Designing a nanobody against a LuxR-type helix-turn-helix domain

The target is an HTH luxR-type domain-containing protein from the fungal group leotiomyceta, or possibly one domain of it.

Target sequence: MAPHDSATRAQVVALKVFGASNEDIEQQTGIKARTVNSIYDRAIQRGFNPYAEHPIVYNIHVEDAPRSGRP

Starting nanobody (VHH): QVQLQESGGGLVQAGGSLRLSCAVSGSIFSLNIMDWYRQAPGKQRELVASLRGNGDTYYADSVKGRFTITRDNAKNTVYLQMNSLKPEDTAVYYCHALVLLSIALLEYEDYWGQGTQVTVSS

Folding the sequences together gives this model.
Amino acid sequence: MAPHDSATRAQVVALKVFGASNEDIEQQTGIKARTVNSIYDRAIQRGFNPYAEHPIVYNIHVEDAPRSGRP
Amino acid sequence: QVQLQESGGGLVQAGGSLRLSCAVSGSIFSLNIMDWYRQAPGKQRELVASLRGNGDTYYADSVKGRFTITRDNAKNTVYLQMNSLKPEDTAVYYCHALVLLSIALLEYEDYWGQGTQVTVSS
Repeated sequence: MAPHDSATRAQVVALKVFGASNEDIEQQTGIKARTVNSIYDRAIQRGFNPYAEHPIVYNIHVEDAPRSGRP
Repeated sequence: QVQLQESGGGLVQAGGSLRLSCAVSGSIFSLNIMDWYRQAPGKQRELVASLRGNGDTYYADSVKGRFTITRDNAKNTVYLQMNSLKPEDTAVYYCHALVLLSIALLEYEDYWGQGTQVTVSS
């Protein structure tokens, strides 16, 4: 599978918030179970609040690193 | 079409215990997040406890160690066990469900119960 895009990463974050297992997320999205945690943790680091009344995933939570490189 | 109804509130002395129940009706096995919120007069509504579909829990610092959220899937009911109650716990307690309607569209919908009063006397 080609590298995942931000829309797929947003689905990973949403599924993780609702308590899907990493294995189920891999089956649904094709993203490897180990990578699921990395995507979710990065969203948290970028300001995603999974305990907000409406935990909306914004593009900034899941977009690729800036052009100058990874943080 | 999802309806939440709380029960189990009341008046209790400080140090006492109550168990709140939230009966969930409707087709809800797609629900992955169940919460308890509370609102004291003149204050903003605050998250007290949250239960994720995989069993993970979250508690506000003010209640951690004293409150426990659980689910009984057979009864389609979520509970909040409240121990060592303090006057500061006095509030209307609301059951809240967050439903993922569409993974592809990332559409969510929330449902609220009508609330149950908990009053802790000193």

The site combines helical target residues, including Q11, A14, L15, V17 and F18, with loop residues G19, A20 and P50 through V57. Numbering is sequential along each chain, not by an antibody scheme, and mutations are always in the binder. The structures and binding effects described here are predictions, not measurements. Each variant is compared with the working design, the best so far.

1. Binder Y58 (CDR2) rests on target Y51, and binder L98 (CDR3) on target F18 and P55. Do Y58R and L98G make a better binder? Result: No, a worse one is predicted, with no reliable docking position. Losing an aromatic ring and a hydrophobic side chain may remove support at two places, though their effects cannot be separated.

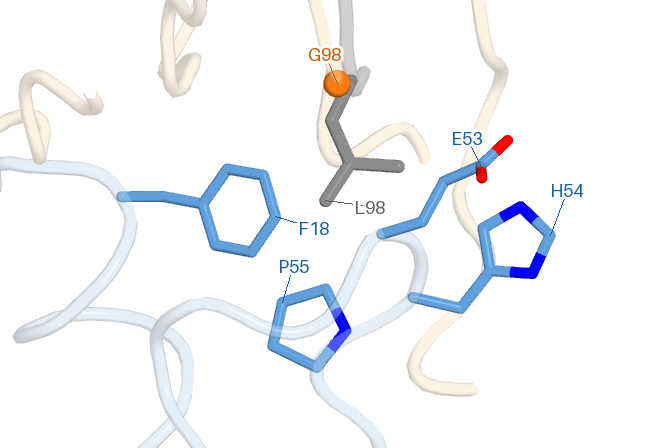
L98G near target F18, E53, H54 and P55, with the old side chain gray, the new one orange and target residues blue. Each close-up shows one of several predicted models, with close polar atoms joined by dashes; the text counts only contacts that most of the models share.

2. Binder N32 (CDR1) only grazes target F18. Does N32S disrupt association with the target? Result: No, predicted association is essentially unaffected. Serine grazes F18 too, so one small polar residue seems to serve as well as the other.

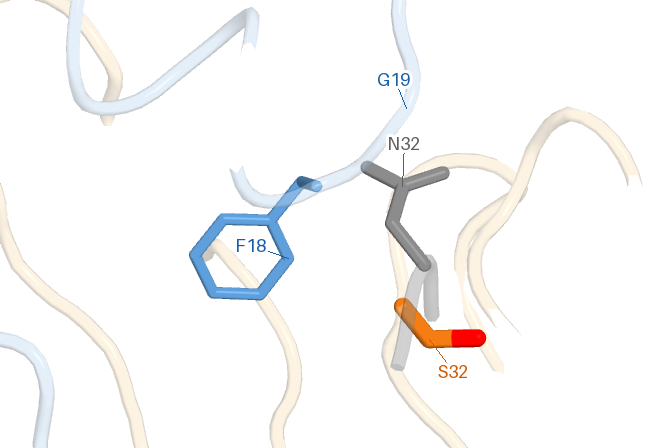
N32S beside target F18 and G19.

3. Binder L98 and L100 (CDR3) both lie against target F18. Would the L98F, L100G variant lose grip? Result: No, its modelled grip stays about the same. The phenylalanine adds target H54 to its F18 and P55 contacts, while the glycine hardly reaches F18. Binder H96 gains target E53, but binder L106 and Y108 lose target Q11 and P55, respectively. Gains and losses may cancel.

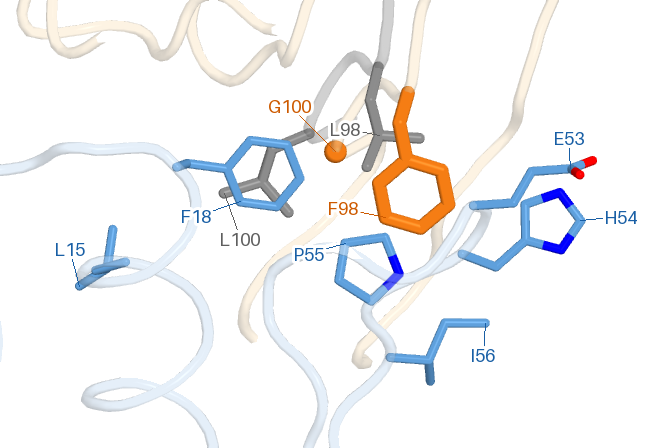
L98F and L100G near target F18, H54 and P55.

4. Binder S30 (CDR1) has no lasting contact, and A104 (CDR3) brushes target Q11. Binder D110 (CDR3) packs and hydrogen-bonds with target H54, near the like-charged target E53. With S30G, A104E and D110E, is binding tightened or loosened? Result: Tightened, the prediction suggests, and all three enter the working design. Their contacts are unchanged and binder I33 loses target V17, so the contacts do not explain the gain.

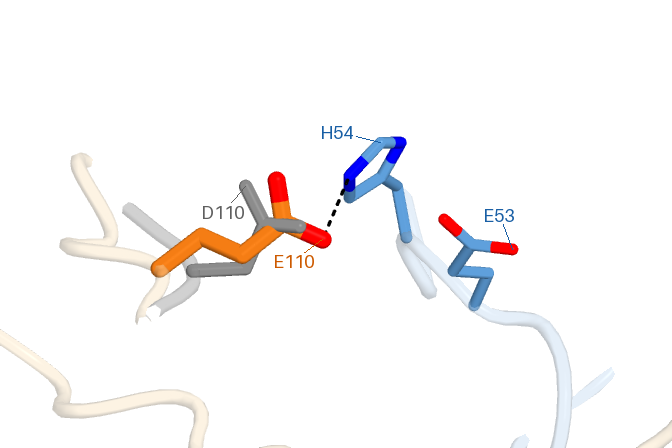
D110E beside target E53 and H54.

5. Binder G53 (CDR2) forms a backbone-to-backbone hydrogen bond with target F18. Binder Y58 touches target Y51, and binder L98 touches target F18 and P55. Is the G53D, Y58F, L98H variant a weaker or stronger partner? Result: Much weaker, as computed. The aspartate loses the backbone bond. The other two keep their packing, and the histidine adds a hydrogen bond to the target E53 backbone. The lost bond, or added polarity around F18, could be responsible.

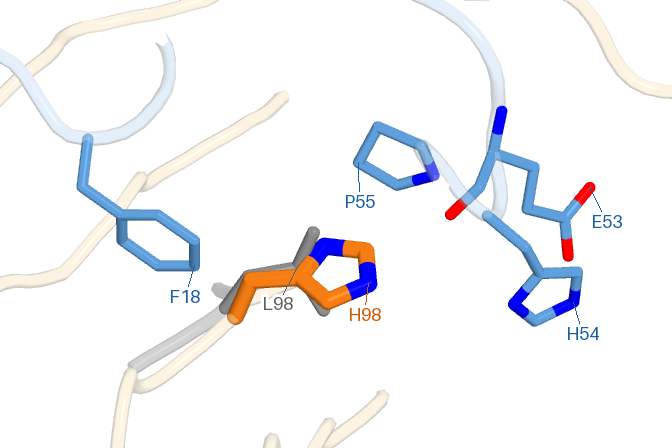
L98H among target F18, E53, H54 and P55.

6. Binder R52 (CDR2) hydrogen-bonds to the backbones of target V17 and P50 and lies against V17 and Y51. Binder L100 meets target F18, and binder I103 (CDR3) meets target Q11 and L15. Do R52S, L100K and I103T make a better binder? Result: No, a far worse one is predicted, without a dependable pose. Serine probably lacks arginine's reach, and the other mutations bring charge and polarity to a largely hydrophobic patch. No single cause is isolated.

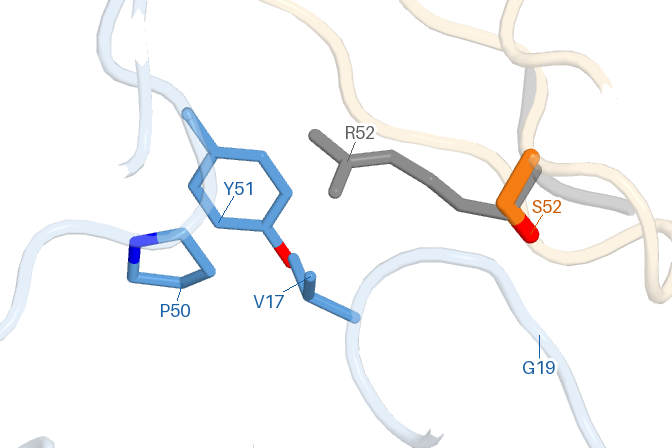
R52S laid onto the earlier design's pose, near target V17, G19, P50 and Y51.

7. Binder G53 bonds to target F18 through its backbone. Does G53S disrupt association? Result: No, association is predicted to be promoted, and G53S joins the working design. The backbone bond persists with no new contact. Serine may steady the loop while remaining small and neutral enough to fit, unlike the aspartate of variant 5.

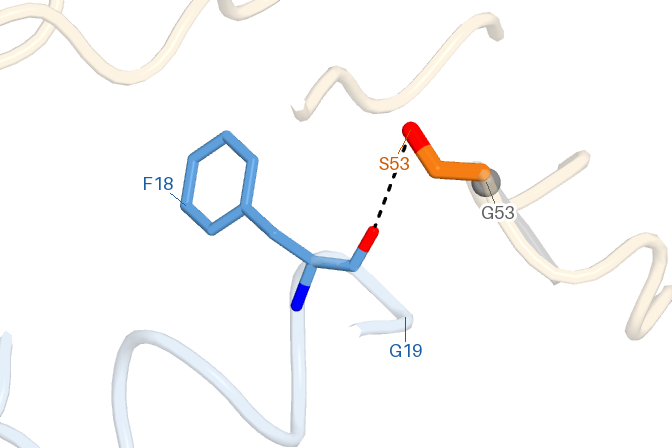
G53S beside target F18 and G19.

8. Neither binder G30 nor binder E107 (CDR3) keeps contact with the target. Would the G30S, E107R variant lose grip? Result: No, its computed grip is much the same. Both new residues also stay off the target, which may be why even a charge reversal is tolerated.

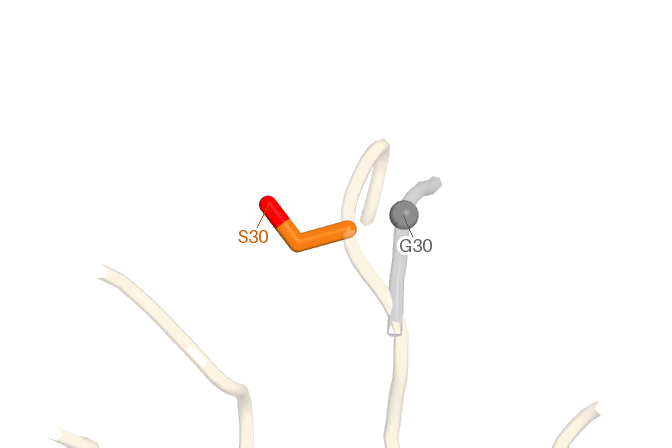
G30S, with no target residue close enough to draw.

9. Binder N32 grazes target F18, while binder E110 packs and hydrogen-bonds with target H54, close to target E53. With N32G and E110D, is binding tightened or loosened? Result: Greatly loosened, by the look of the model, although the contacts stay the same. Together with variant 4, this hints that the longer glutamate suits position 110, but glycine at 32 could also make CDR1 too flexible.

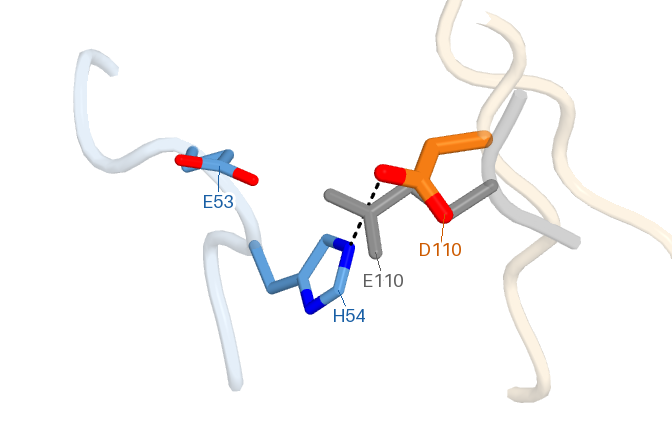
E110D beside target E53 and H54.

10. Binder L31 (CDR1) sits against target F18 and A20, and binder I103 against target Q11 and L15. Is the L31T, I103T variant a weaker or stronger partner? Result: Far weaker, it appears from the prediction. The pose shifts, binder T31 keeps only target A20, and binder L106 loses target Q11. Binder T103 retains its partners. Threonine's smaller, more polar side chain probably covers this surface less well, at either position or both.

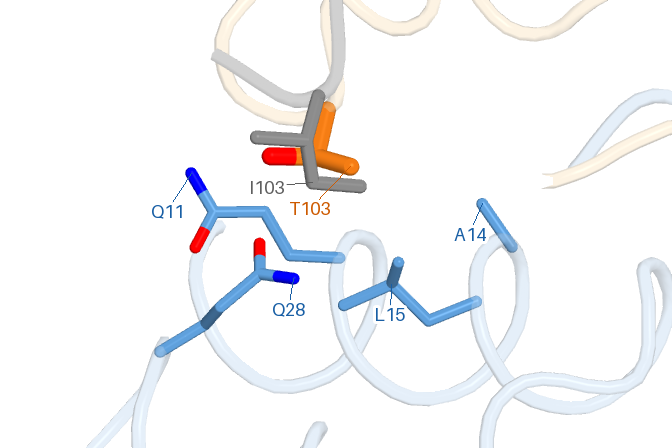
I103T near target Q11, A14, L15 and Q28.

11. Binder Y58 leans on target Y51. Does Y58F alone make a better binder? Result: No, predicted binding is about the same. Phenylalanine keeps the contact, so the hydroxyl seems dispensable, and the drop in variant 5 more likely comes from G53D, L98H or both.

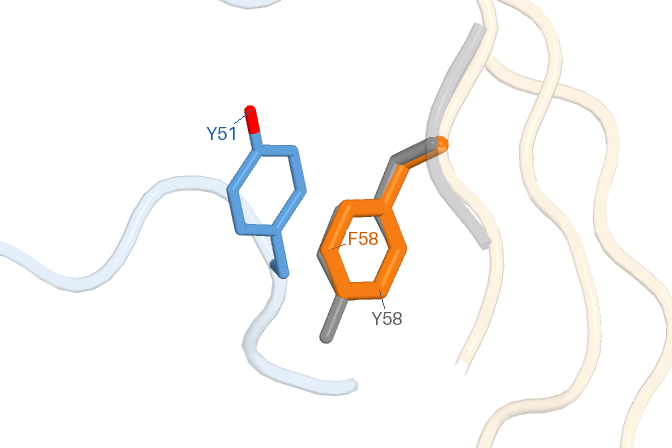
Y58F against target Y51.

12. Binder E104 brushes target Q11, and binder L106 (CDR3) lies on target A10 and Q11. Do E104L and L106I disrupt association? Result: No, modelled association is largely unaffected. Both positions keep their contacts. Isoleucine apparently offers similar hydrophobic cover, and position 104 seems too peripheral for its charge to matter much.

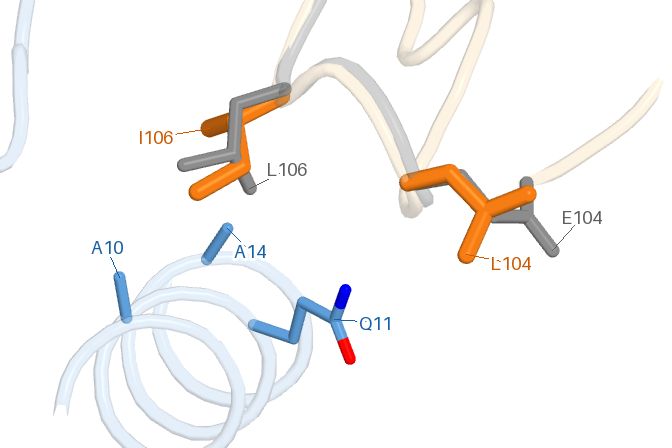
L106I and E104L near target A10, Q11 and A14.

13. Binder Y58 touches target Y51, binder L98 touches target F18 and P55, and binder E104 skims target Q11. Would the Y58N, L98I, E104R variant lose grip? Result: Yes, its grip is expected to loosen. The same partners remain, leaving the cause unclear. Asparagine lacks a ring to lay against Y51, and isoleucine's earlier branching may fit less snugly.

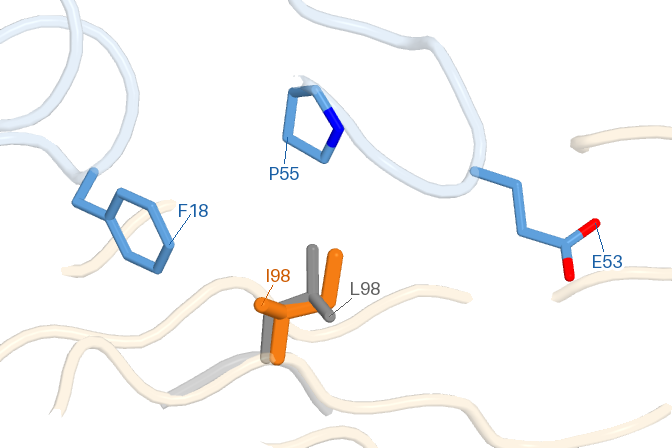
L98I near target F18, E53 and P55.

14. Binder L105 and E107, both in CDR3, have no stable target contact. With L105G and E107R, is binding tightened or loosened? Result: Tightened, as modelled, and both enter the working design. Neither new residue engages the target, but their neighbours adjust. Binder I103 gains target A14, binder L106 trades target A10 and Q11 for A14, and binder Y108 gains target H54. Glycine may let the loop settle differently. E107R's presence in the neutral variant 8 points toward L105G, though the glycine is never tested alone.

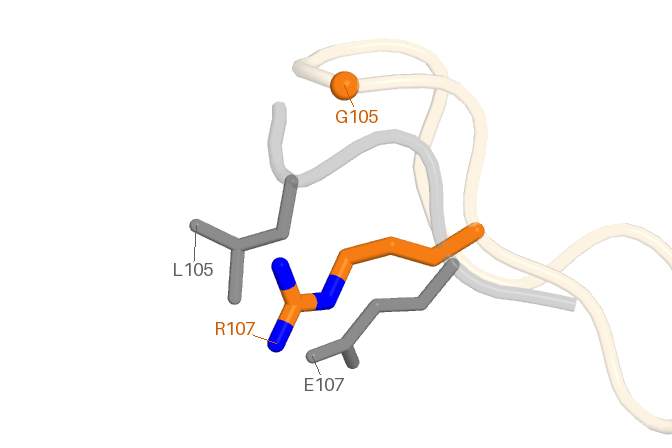
L105G and E107R, with the old binder laid onto the new pose and no target residue close enough to draw.

15. Binder F29 (CDR1) and L101 (CDR3) make no lasting contact, and binder E104 skims target Q11. Is the F29P, L101I, E104P variant a weaker or stronger partner? Result: Weaker, the computation suggests. Binder L106 regains target A10 and Q11, binder I103 loses target A14, and binder Y108 loses its packing on target P55 and its hydrogen bond to that residue's backbone. Proline restricts backbone shape and may partly undo the CDR3 adjustment.

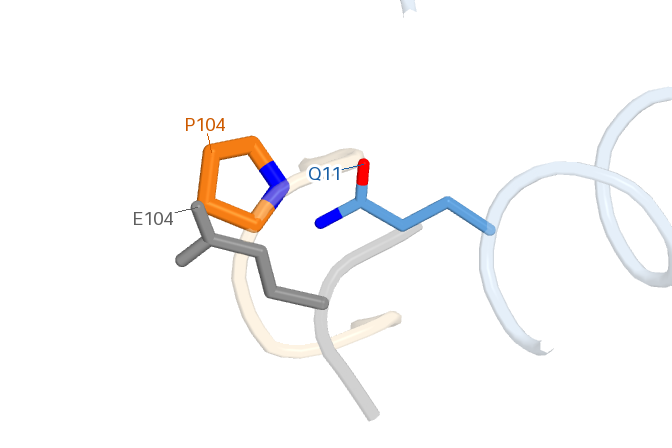
E104P near target Q11.

16. Binder L100 rests on target F18. Does L100F make a better binder? Result: No, a worse one is predicted. The ring reaches target A14 and L15 as well as F18, but binder I103 loses A14. The bulkier residue probably crowds its neighbour, so touching more residues need not mean a better fit.

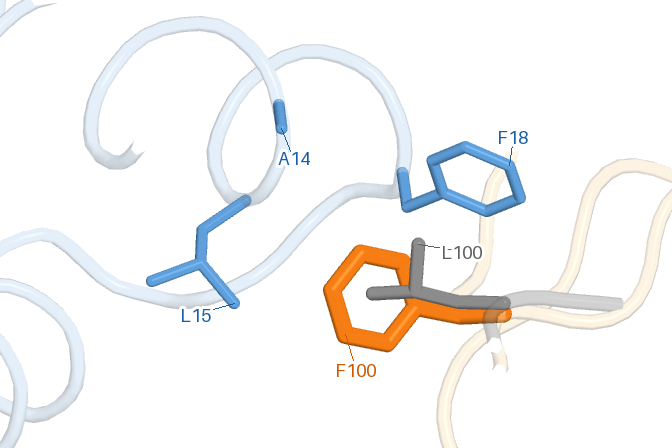
L100F against target A14, L15 and F18.

The best design comes from variant 14 and carries S30G, G53S, A104E, L105G, E107R and D110E. Its predicted binding is far better than that of the start, and its interface is modelled with confidence.

Final sequence: QVQLQESGGGLVQAGGSLRLSCAVSGSIFGLNIMDWYRQAPGKQRELVASLRSNGDTYYADSVKGRFTITRDNAKNTVYLQMNSLKPEDTAVYYCHALVLLSIEGLRYEEYWGQGTQVTVSS

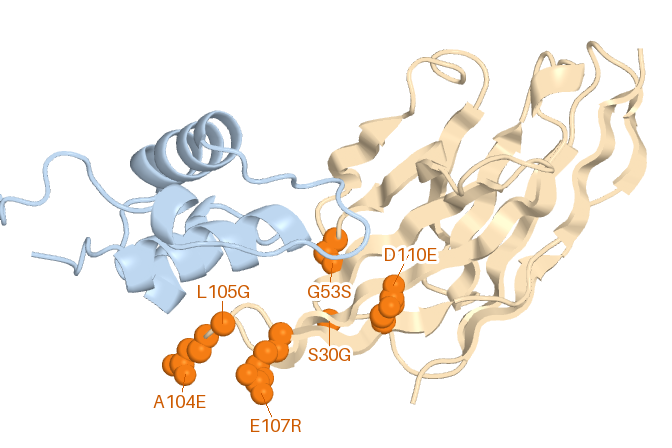
The final complex, with the target pale blue, the binder pale orange and side chains that differ from the start as orange spheres.

The predictions favor hydrophobic cover around target F18, supplied by binder L31, I33, L98, L100, L106 and Y108, with binder I103 on target Q11, A14 and L15. In CDR2, they favor a small, neutral serine at 53 that keeps the backbone bond to target F18, a long arginine at 52 reaching the target V17 and P50 backbones, and an aromatic ring at 58 against target Y51. Binder E110 bonds to target H54, with glutamate tentatively preferred to aspartate. Target E53 forms a salt bridge with framework R45 and packs against framework Y37 and W112, all three untested. Glycine at binder 105, paired with arginine at 107, appears to help CDR3 settle.

The clearest thing to avoid is phenylalanine at binder 100. Evidence from combined mutations also argues against polar replacements at binder 31, 98 and 103, aspartate at 53, shortening R52, glycine at 32 or 98, and proline at 29 or 104.